Biochemist: The target is the bacterial ribonuclease VapC: MTLFLLDTNAVSDLLRRPAGPVAERVRLVGEDNICMSIVVSAELEYGAGKKADRTLERRIEEIRRRIPVMAFEQPADLHYGIIRARLEAKGRQIGANDLFIAAHALALGATLVTDNIREFSRVPDLPIENWLRH

The starting antibody Fv has these heavy and light chains: VH: QITLKESGPTLVKPTQTLTLTCTFSGFFIPLKYLDASWIRQPPGKALEWLASIDQKNKKYYNPSLKSRLTVTKDTSKNQVVLTMTNMDPVDTATYYCAREGWRGTNYWGQGTLVTVSS VL: DIQMTQSPSSLSTSVGDRVTITCRASQDIGTRLAWYQQKPGKAPKLLIYDASFLFSGVASRFSGSGSGTDFTFTISSLQPEDVATYFCQQEYDFPWTFGQGTKLEIK

The predicted pose of the binder on its target:
Amino acid sequence: MTLFLLDTNAVSDLLRRPAGPVAERVRLVGEDNICMSIVVSAELEYGAGKKADRTLERRIEEIRRRIPVMAFEQPADLHYGIIRARLEAKGRQIGANDLFIAAHALALGATLVTDNIREFSRVPDLPIENWLRH
Amino acid sequence: QITLKESGPTLVKPTQTLTLTCTFSGFFIPLKYLDASWIRQPPGKALEWLASIDQKNKKYYNPSLKSRLTVTKDTSKNQVVLTMTNMDPVDTATYYCAREGWRGTNYWGQGTLVTVSS
Amino acid sequence: DIQMTQSPSSLSTSVGDRVTITCRASQDIGTRLAWYQQKPGKAPKLLIYDASFLFSGVASRFSGSGSGTDFTFTISSLQPEDVATYFCQQEYDFPWTFGQGTKLEIK
Repeated sequence: MTLFLLDTNAVSDLLRRPAGPVAERVRLVGEDNICMSIVVSAELEYGAGKKADRTLERRIEEIRRRIPVMAFEQPADLHYGIIRARLEAKGRQIGANDLFIAAHALALGATLVTDNIREFSRVPDLPIENWLRH
Repeated sequence: QITLKESGPTLVKPTQTLTLTCTFSGFFIPLKYLDASWIRQPPGKALEWLASIDQKNKKYYNPSLKSRLTVTKDTSKNQVVLTMTNMDPVDTATYYCAREGWRGTNYWGQGTLVTVSS
Repeated sequence: DIQMTQSPSSLSTSVGDRVTITCRASQDIGTRLAWYQQKPGKAPKLLIYDASFLFSGVASRFSGSGSGTDFTFTISSLQPEDVATYFCQQEYDFPWTFGQGTKLEIK
């Protein structure tokens, strides 16, 4: 049984396209094997607030109710520190929120679902799948 | 391996309070992060949604029964608890707990028949 | 409250026949509709969610279609083990509501 952590783009696709490629993969891997980081939830909330779109806000609240929003807990802080130090030493930094999401995936033992393969592939030992392409 | 199990009394007298407990087992993701519901079915009749509690601990109640219902989570025990006050013979039903998936009610307990009579 | 009306209330047909059950919502619910199978003395089992998608492990002879207010559930070729009551449910808005059920029997 594999746990899948959806990034913001994956969750957004699920929201926009109930019959889209992310939804199809959710059906294949099982609905009880998916979750999102609290960081992703925060990014969705920001996106809804920025647009001031009440229909979008309702849809986001529904998906956040139905898909587990995992708290950022130990040992994710340890993974964050290790990843950040290694990437900075190599000059291969990734975005601040992406770093939290990557650390969260490692702490959960989850496969990260993202279309941002270029950035996340810089993180050592992080299993990654792209459900938006392929 | 994934199971939900209802427990509590099977016979209740009119005016008494019913307390039912649902124990979640075998889920990879803890109950803390899950949406749970209580649904009942009177003998030979349609299913009736009673209450839900989500991962934010927000509670939702059937408006026709709201004054009589309380739903809570005890995440340390992986349990969801329903309390229904002032029971009446018309409340005789099989009571189910369920897990709400991202779409659909995807896991149901076996149900427990609660009979309300003198 | 969103009312869900199923038709027919009961149906008797032969093994191998195509079965069609309809469900109508009292308002537009998009595709937020699920279909359940319930055998006597058992809990409901989710068959179809979001109007048309099979739940994991459900036989391909089951299908669903529709959007808005009119929804259809189909068994392409009835099998003996399909004798059950079938319910629709909307998940568009609280309170969640169920159809009254369709009892399916074999002649």

Where do they meet?

Structural biologist: The heavy chain covers the target's Arg64 to Ala71, which runs from basic to hydrophobic residues, and both chains approach an acidic loop bearing the target's Glu31 and Asp32. Numbering is sequential along each chain and follows no antibody scheme. All structures and outcomes here come from computed predictions, compared between designs, rather than from measurement.

Biochemist: The first round is heavy p.Glu100His, in CDR-H3, where the glutamate only grazes the target's Arg66. What happens?

Structural biologist: It ranks level with the start, which remains the running best. Histidine rests against Arg66, but contacts elsewhere come and go, apparently for no net benefit.

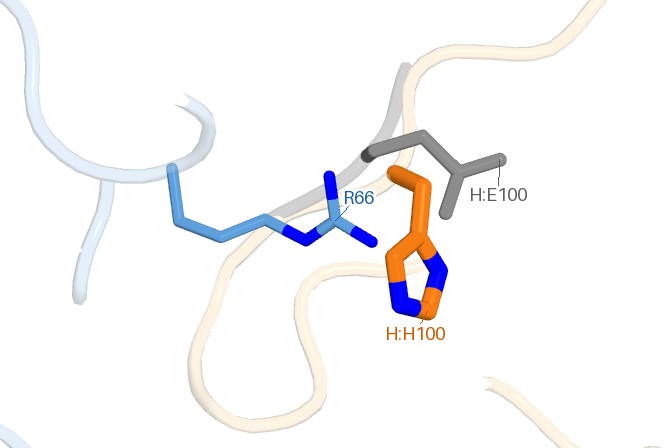
Heavy p.Glu100His beside target Arg66, with the old side chain gray, the new one orange and the target's residues blue. The close-ups each come from a single predicted structure, whose polar contacts are dashed; the discussion ignores those that don't recur across predictions.

Biochemist: Heavy Tyr33, in CDR-H1, lies against the target's Pro68, Val69 and Met70 and hydrogen-bonds to the backbone of Ala71. What about p.Tyr33Phe?

Structural biologist: That is predicted to bind far more weakly, so tyrosine stays. No reliable pose emerges, but phenylalanine lacks only the hydroxyl, which suggests that the bond to Ala71 is an important anchor.

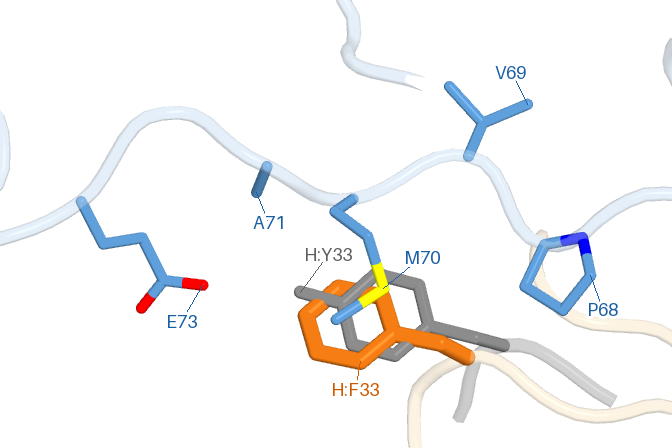
Heavy p.Tyr33Phe with target Pro68, Val69, Met70 and Ala71.

Biochemist: And heavy p.Arg99Gly, in CDR-H3, where the arginine leans on the target's Asp32?

Structural biologist: It comes out far behind in the prediction and is dropped. The complex is too uncertain to read contacts from. Losing a long, positive side chain beside an acidic loop is a plausible cause.

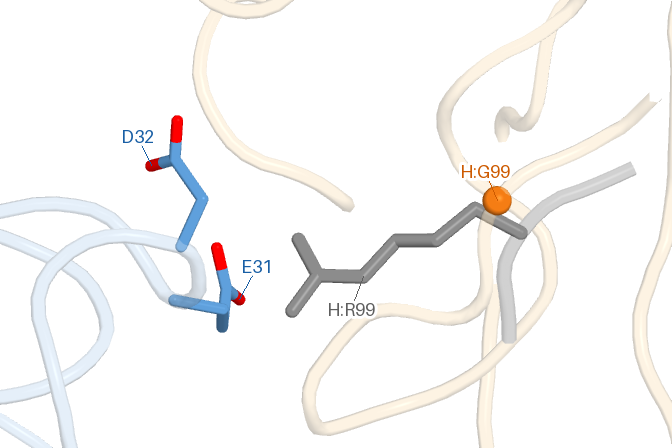
Heavy p.Arg99Gly with target Glu31 and Asp32.

Biochemist: What if that same arginine against Asp32 becomes threonine, heavy p.Arg99Thr?

Structural biologist: This also ranks far lower, again without a trustworthy pose, and arginine stays. A short polar side chain does not suffice, so the position probably needs arginine's reach, its charge or both.

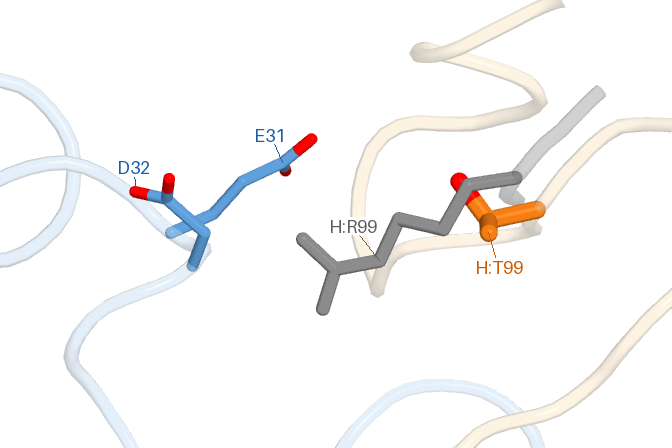
Heavy p.Arg99Thr with target Glu31 and Asp32.

Biochemist: Heavy Lys56, in CDR-H2, forms a salt bridge with the target's Glu61 and sits near its positive Arg64. How does p.Lys56Trp fare?

Structural biologist: It is predicted to bind far more tightly and becomes the running best. Tryptophan lies against the target's Arg64 and Val69 and hydrogen-bonds to the Arg64 backbone. Relieving repulsion while covering more surface probably outweighs the lost salt bridge. Elsewhere, heavy Arg103 pairs with target Glu62, and heavy Trp102 stops packing against target Glu31.

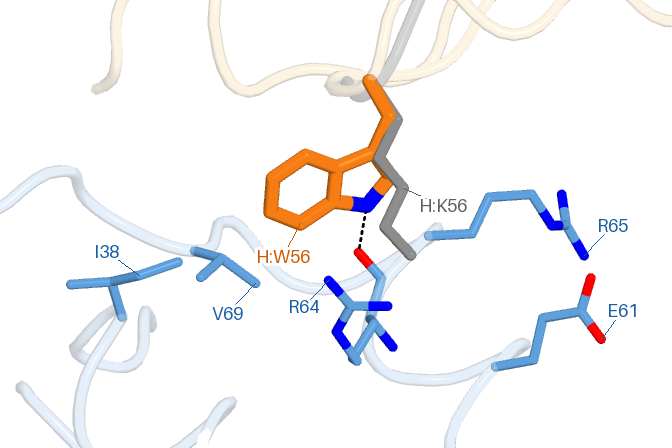
Heavy p.Lys56Trp with target Ile38, Glu61, Arg64 and Val69.

Biochemist: Heavy Trp102, in CDR-H3, nestles against the target's Leu14, Ile63 and Ile67, and its backbone hydrogen-bonds to Glu31 and Arg66. What does p.Trp102Phe do?

Structural biologist: The replacement is predicted to diminish binding and is set aside. Phenylalanine reaches the same hydrophobic residues, but the bond to Arg66 goes, as do the salt bridges from heavy Asp35 to target Arg65 and heavy Arg103 to target Glu62. The larger ring may seat the loop better.

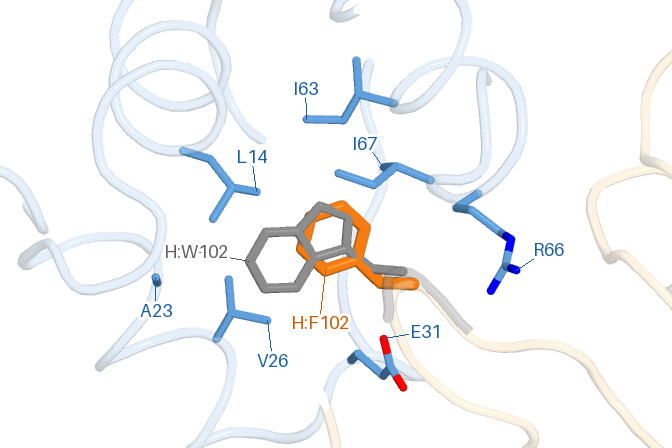
Heavy p.Trp102Phe with target Leu14, Glu31, Ile63, Arg66 and Ile67.

Biochemist: In the same loop, heavy Tyr107 touches and hydrogen-bonds to the target's Asp32. What about p.Tyr107Asp?

Structural biologist: It ranks lower, so tyrosine remains. The new aspartate puts a negative charge beside Asp32, and repulsion is the likely cost. Heavy Arg103 also loses its salt bridge to target Glu62.

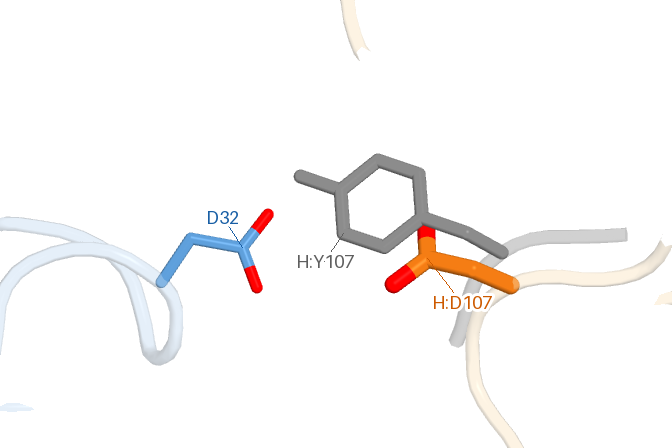
Heavy p.Tyr107Asp with target Asp32.

Biochemist: Light Leu54, in CDR-L2, has no consistent contact with the target. How does p.Leu54Val compare?

Structural biologist: Predicted binding is about the same, and the running best stands. Valine only brushes the target's Arg27, so this position seems peripheral.

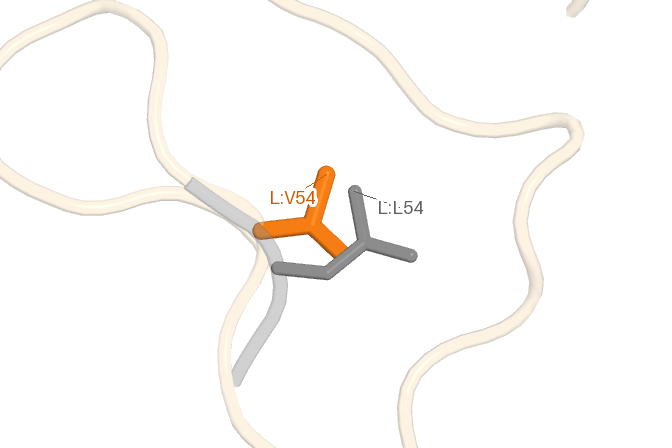
Light p.Leu54Val, with no target residue near enough to draw.

Biochemist: Heavy Arg103, in CDR-H3, currently has that salt bridge to the target's Glu62. What comes of p.Arg103Ser?

Structural biologist: It comes out ahead in the prediction and joins heavy Trp56 in the running best. Serine hydrogen-bonds to the target's Glu31 through both side chain and backbone, while heavy Trp102 gains contact with target Val26 and Glu31. A small polar residue may let the loop settle there, even though heavy Asp35 loses its salt bridge to target Arg65.

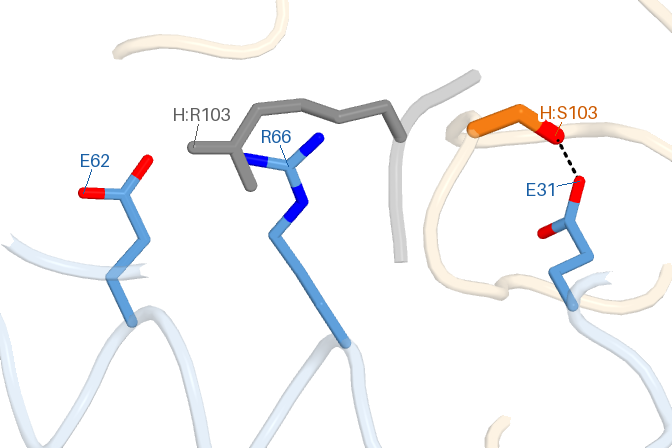
Heavy p.Arg103Ser with target Glu31, Glu62 and Arg66.

Biochemist: Light Tyr49, in the framework, now rests on the target's Arg27. And p.Tyr49Ile?

Structural biologist: The ranking hardly moves, and the replacement is not kept. Isoleucine also rests on Arg27, so an aromatic ring appears unnecessary.

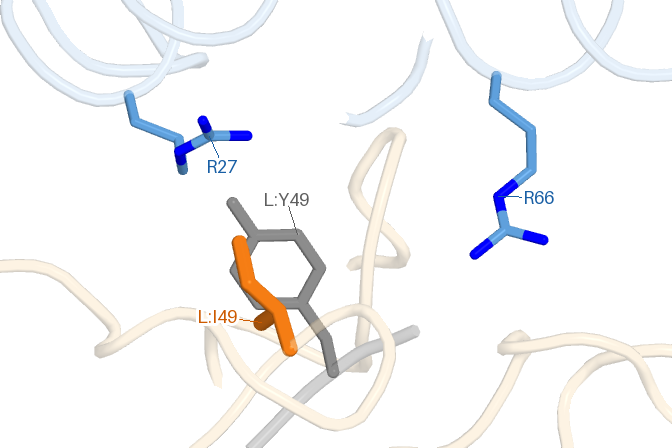
Light p.Tyr49Ile with target Arg27 and Arg66.

Biochemist: Light Arg32, in CDR-L1, forms a salt bridge with the target's Glu62 while lying against its like-charged Arg66. What does p.Arg32Tyr give?

Structural biologist: A design predicted to bind more weakly, so arginine stays. Tyrosine touches and hydrogen-bonds to Glu62, but cannot pair with its charge. That salt bridge seems worth more than relief from the repulsion with Arg66.

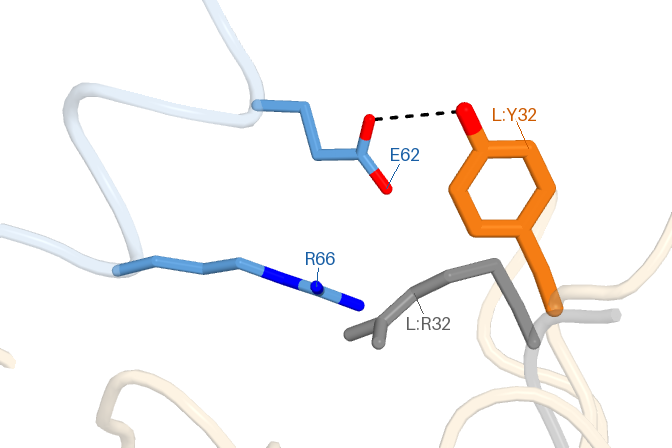
Light p.Arg32Tyr with target Glu62 and Arg66.

Biochemist: Heavy Tyr107 still touches and hydrogen-bonds to the target's Asp32. What about p.Tyr107Leu?

Structural biologist: It comes out about even in the prediction, leaving the running best unchanged. Leucine makes no lasting target contact. The tyrosine's contacts therefore look dispensable, which supports charge as the trouble with aspartate.

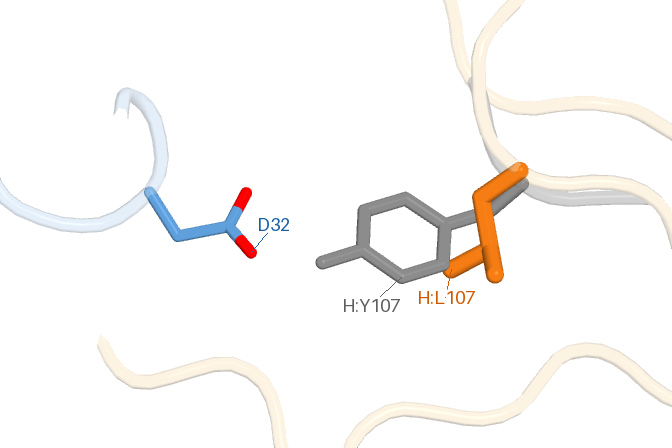
Heavy p.Tyr107Leu with target Asp32.

Biochemist: Heavy Asp35, in CDR-H1, by now only skims the target's Arg65. How does p.Asp35Ser do?

Structural biologist: It is predicted to boost binding and is carried forward with heavy Trp56 and Ser103. Serine hydrogen-bonds to the backbone of Arg65, which may be more useful than a charge without a steady partner. Heavy Tyr33, Asp54 and Trp56 regain contacts with target Pro68, Arg65 and Arg64, respectively, though some contacts with target Arg66 are lost.

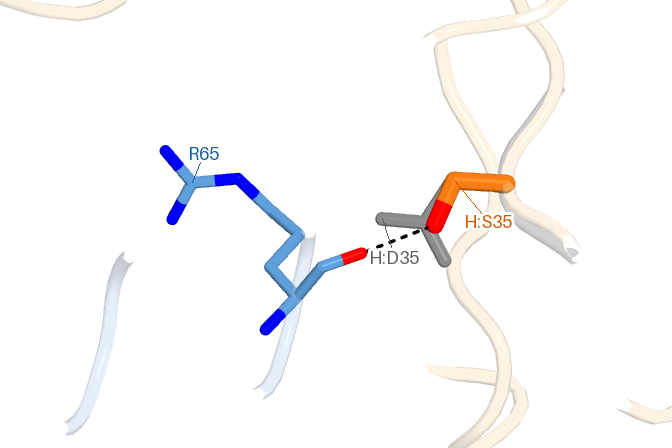
Heavy p.Asp35Ser with target Arg65.

Biochemist: Also in CDR-H1, heavy Phe27 makes glancing contact with the target's Asp32. What happens with p.Phe27Asn?

Structural biologist: Predicted binding is essentially unchanged, and phenylalanine stays. Asparagine has no stable contact with the target, but there is probably little to lose here.

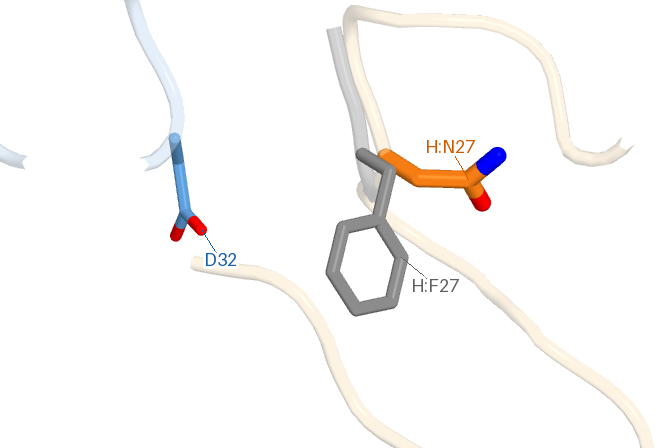
Heavy p.Phe27Asn with target Asp32.

Biochemist: Light Phe53, in CDR-L2, sits against the target's Ala19 and Arg27. And p.Phe53Met?

Structural biologist: It ranks alongside the running best and is not adopted. Methionine keeps the Ala19 contact, but both this position and light Tyr49 let go of Arg27, suggesting that packing there contributes little.

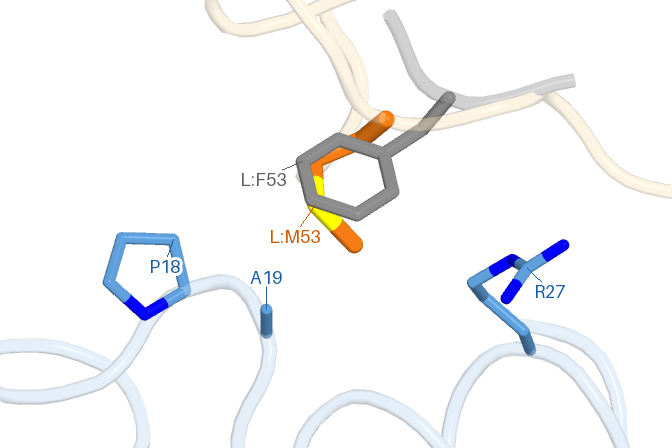
Light p.Phe53Met with target Pro18, Ala19 and Arg27.

Biochemist: Light Glu91, in CDR-L3, now scarcely reaches the target's Glu62 and Arg66. What does p.Glu91Asn do?

Structural biologist: The prediction is roughly a tie, so glutamate remains. Asparagine holds no steady contact, while light Asp50 picks up a salt bridge to target Arg66, perhaps offsetting losses elsewhere.

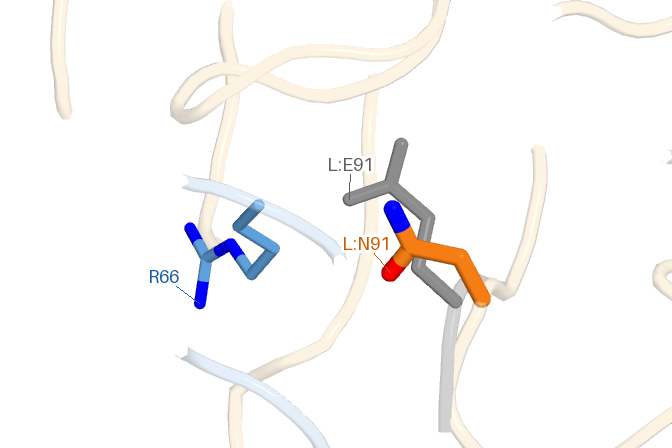
Light p.Glu91Asn with target Arg66.

Biochemist: Heavy Phe28, in CDR-H1, rests on the target's Leu3. How does the round with p.Phe28Pro go?

Structural biologist: It ranks about the same and is not retained. Proline touches the target's Asp32 instead, apparently trading one modest contact for another.

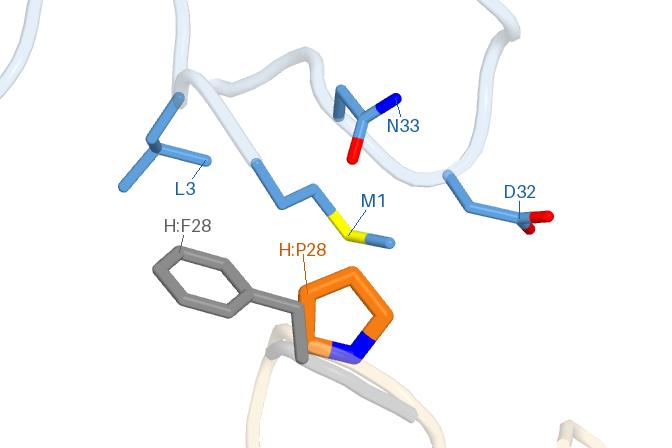
Heavy p.Phe28Pro with target Met1, Leu3, Asp32 and Asn33.

Biochemist: Which design is best overall?

Structural biologist: Heavy p.Asp35Ser + p.Lys56Trp + p.Arg103Ser, with the light chain unchanged. It ranks far higher than the start, and its interface is predicted with confidence: VH: QITLKESGPTLVKPTQTLTLTCTFSGFFIPLKYLSASWIRQPPGKALEWLASIDQWNKKYYNPSLKSRLTVTKDTSKNQVVLTMTNMDPVDTATYYCAREGWSGTNYWGQGTLVTVSS VL: DIQMTQSPSSLSTSVGDRVTITCRASQDIGTRLAWYQQKPGKAPKLLIYDASFLFSGVASRFSGSGSGTDFTFTISSLQPEDVATYFCQQEYDFPWTFGQGTKLEIK

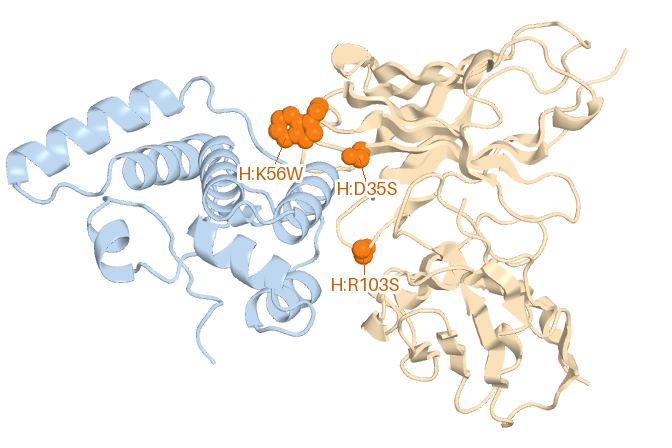
The whole final complex, with the target pale blue, the binder pale orange and side chains that differ from the start as orange spheres.

Biochemist: So what does this target want from a binder?

Structural biologist: The predictions favor an interface carried mainly by the heavy chain, with hydrogen bonds to the target's backbone between Arg64 and Ala71. These come from heavy Tyr33 with its hydroxyl, a small serine at heavy 35 and a broad tryptophan at heavy 56. Heavy Gln55 bonds there too, though no round tests it.

They also favor tryptophan at heavy 102 against the target's hydrophobic Leu14 and Ile67, and a small hydrogen-bonding residue at heavy 103 beside target Glu31. Arginine is preferred at heavy 99, which forms salt bridges with target Glu31 and Asp32 in the final model, and at light 32, opposite target Glu62. Heavy 27, 28 and 100 and light 49, 53, 54 and 91 tolerate the replacements tried.

Above all, the predictions argue against removing the hydroxyl of heavy Tyr33 or putting a small neutral residue at heavy 99. They also disfavor a smaller ring at heavy 102, lysine at heavy 56 near target Arg64, and an acid at heavy 107 near target Asp32. Each salt bridge needs judging in its surroundings: the predictions favor keeping the one at light 32, yet prefer packing or hydrogen bonds at heavy 56 and 103.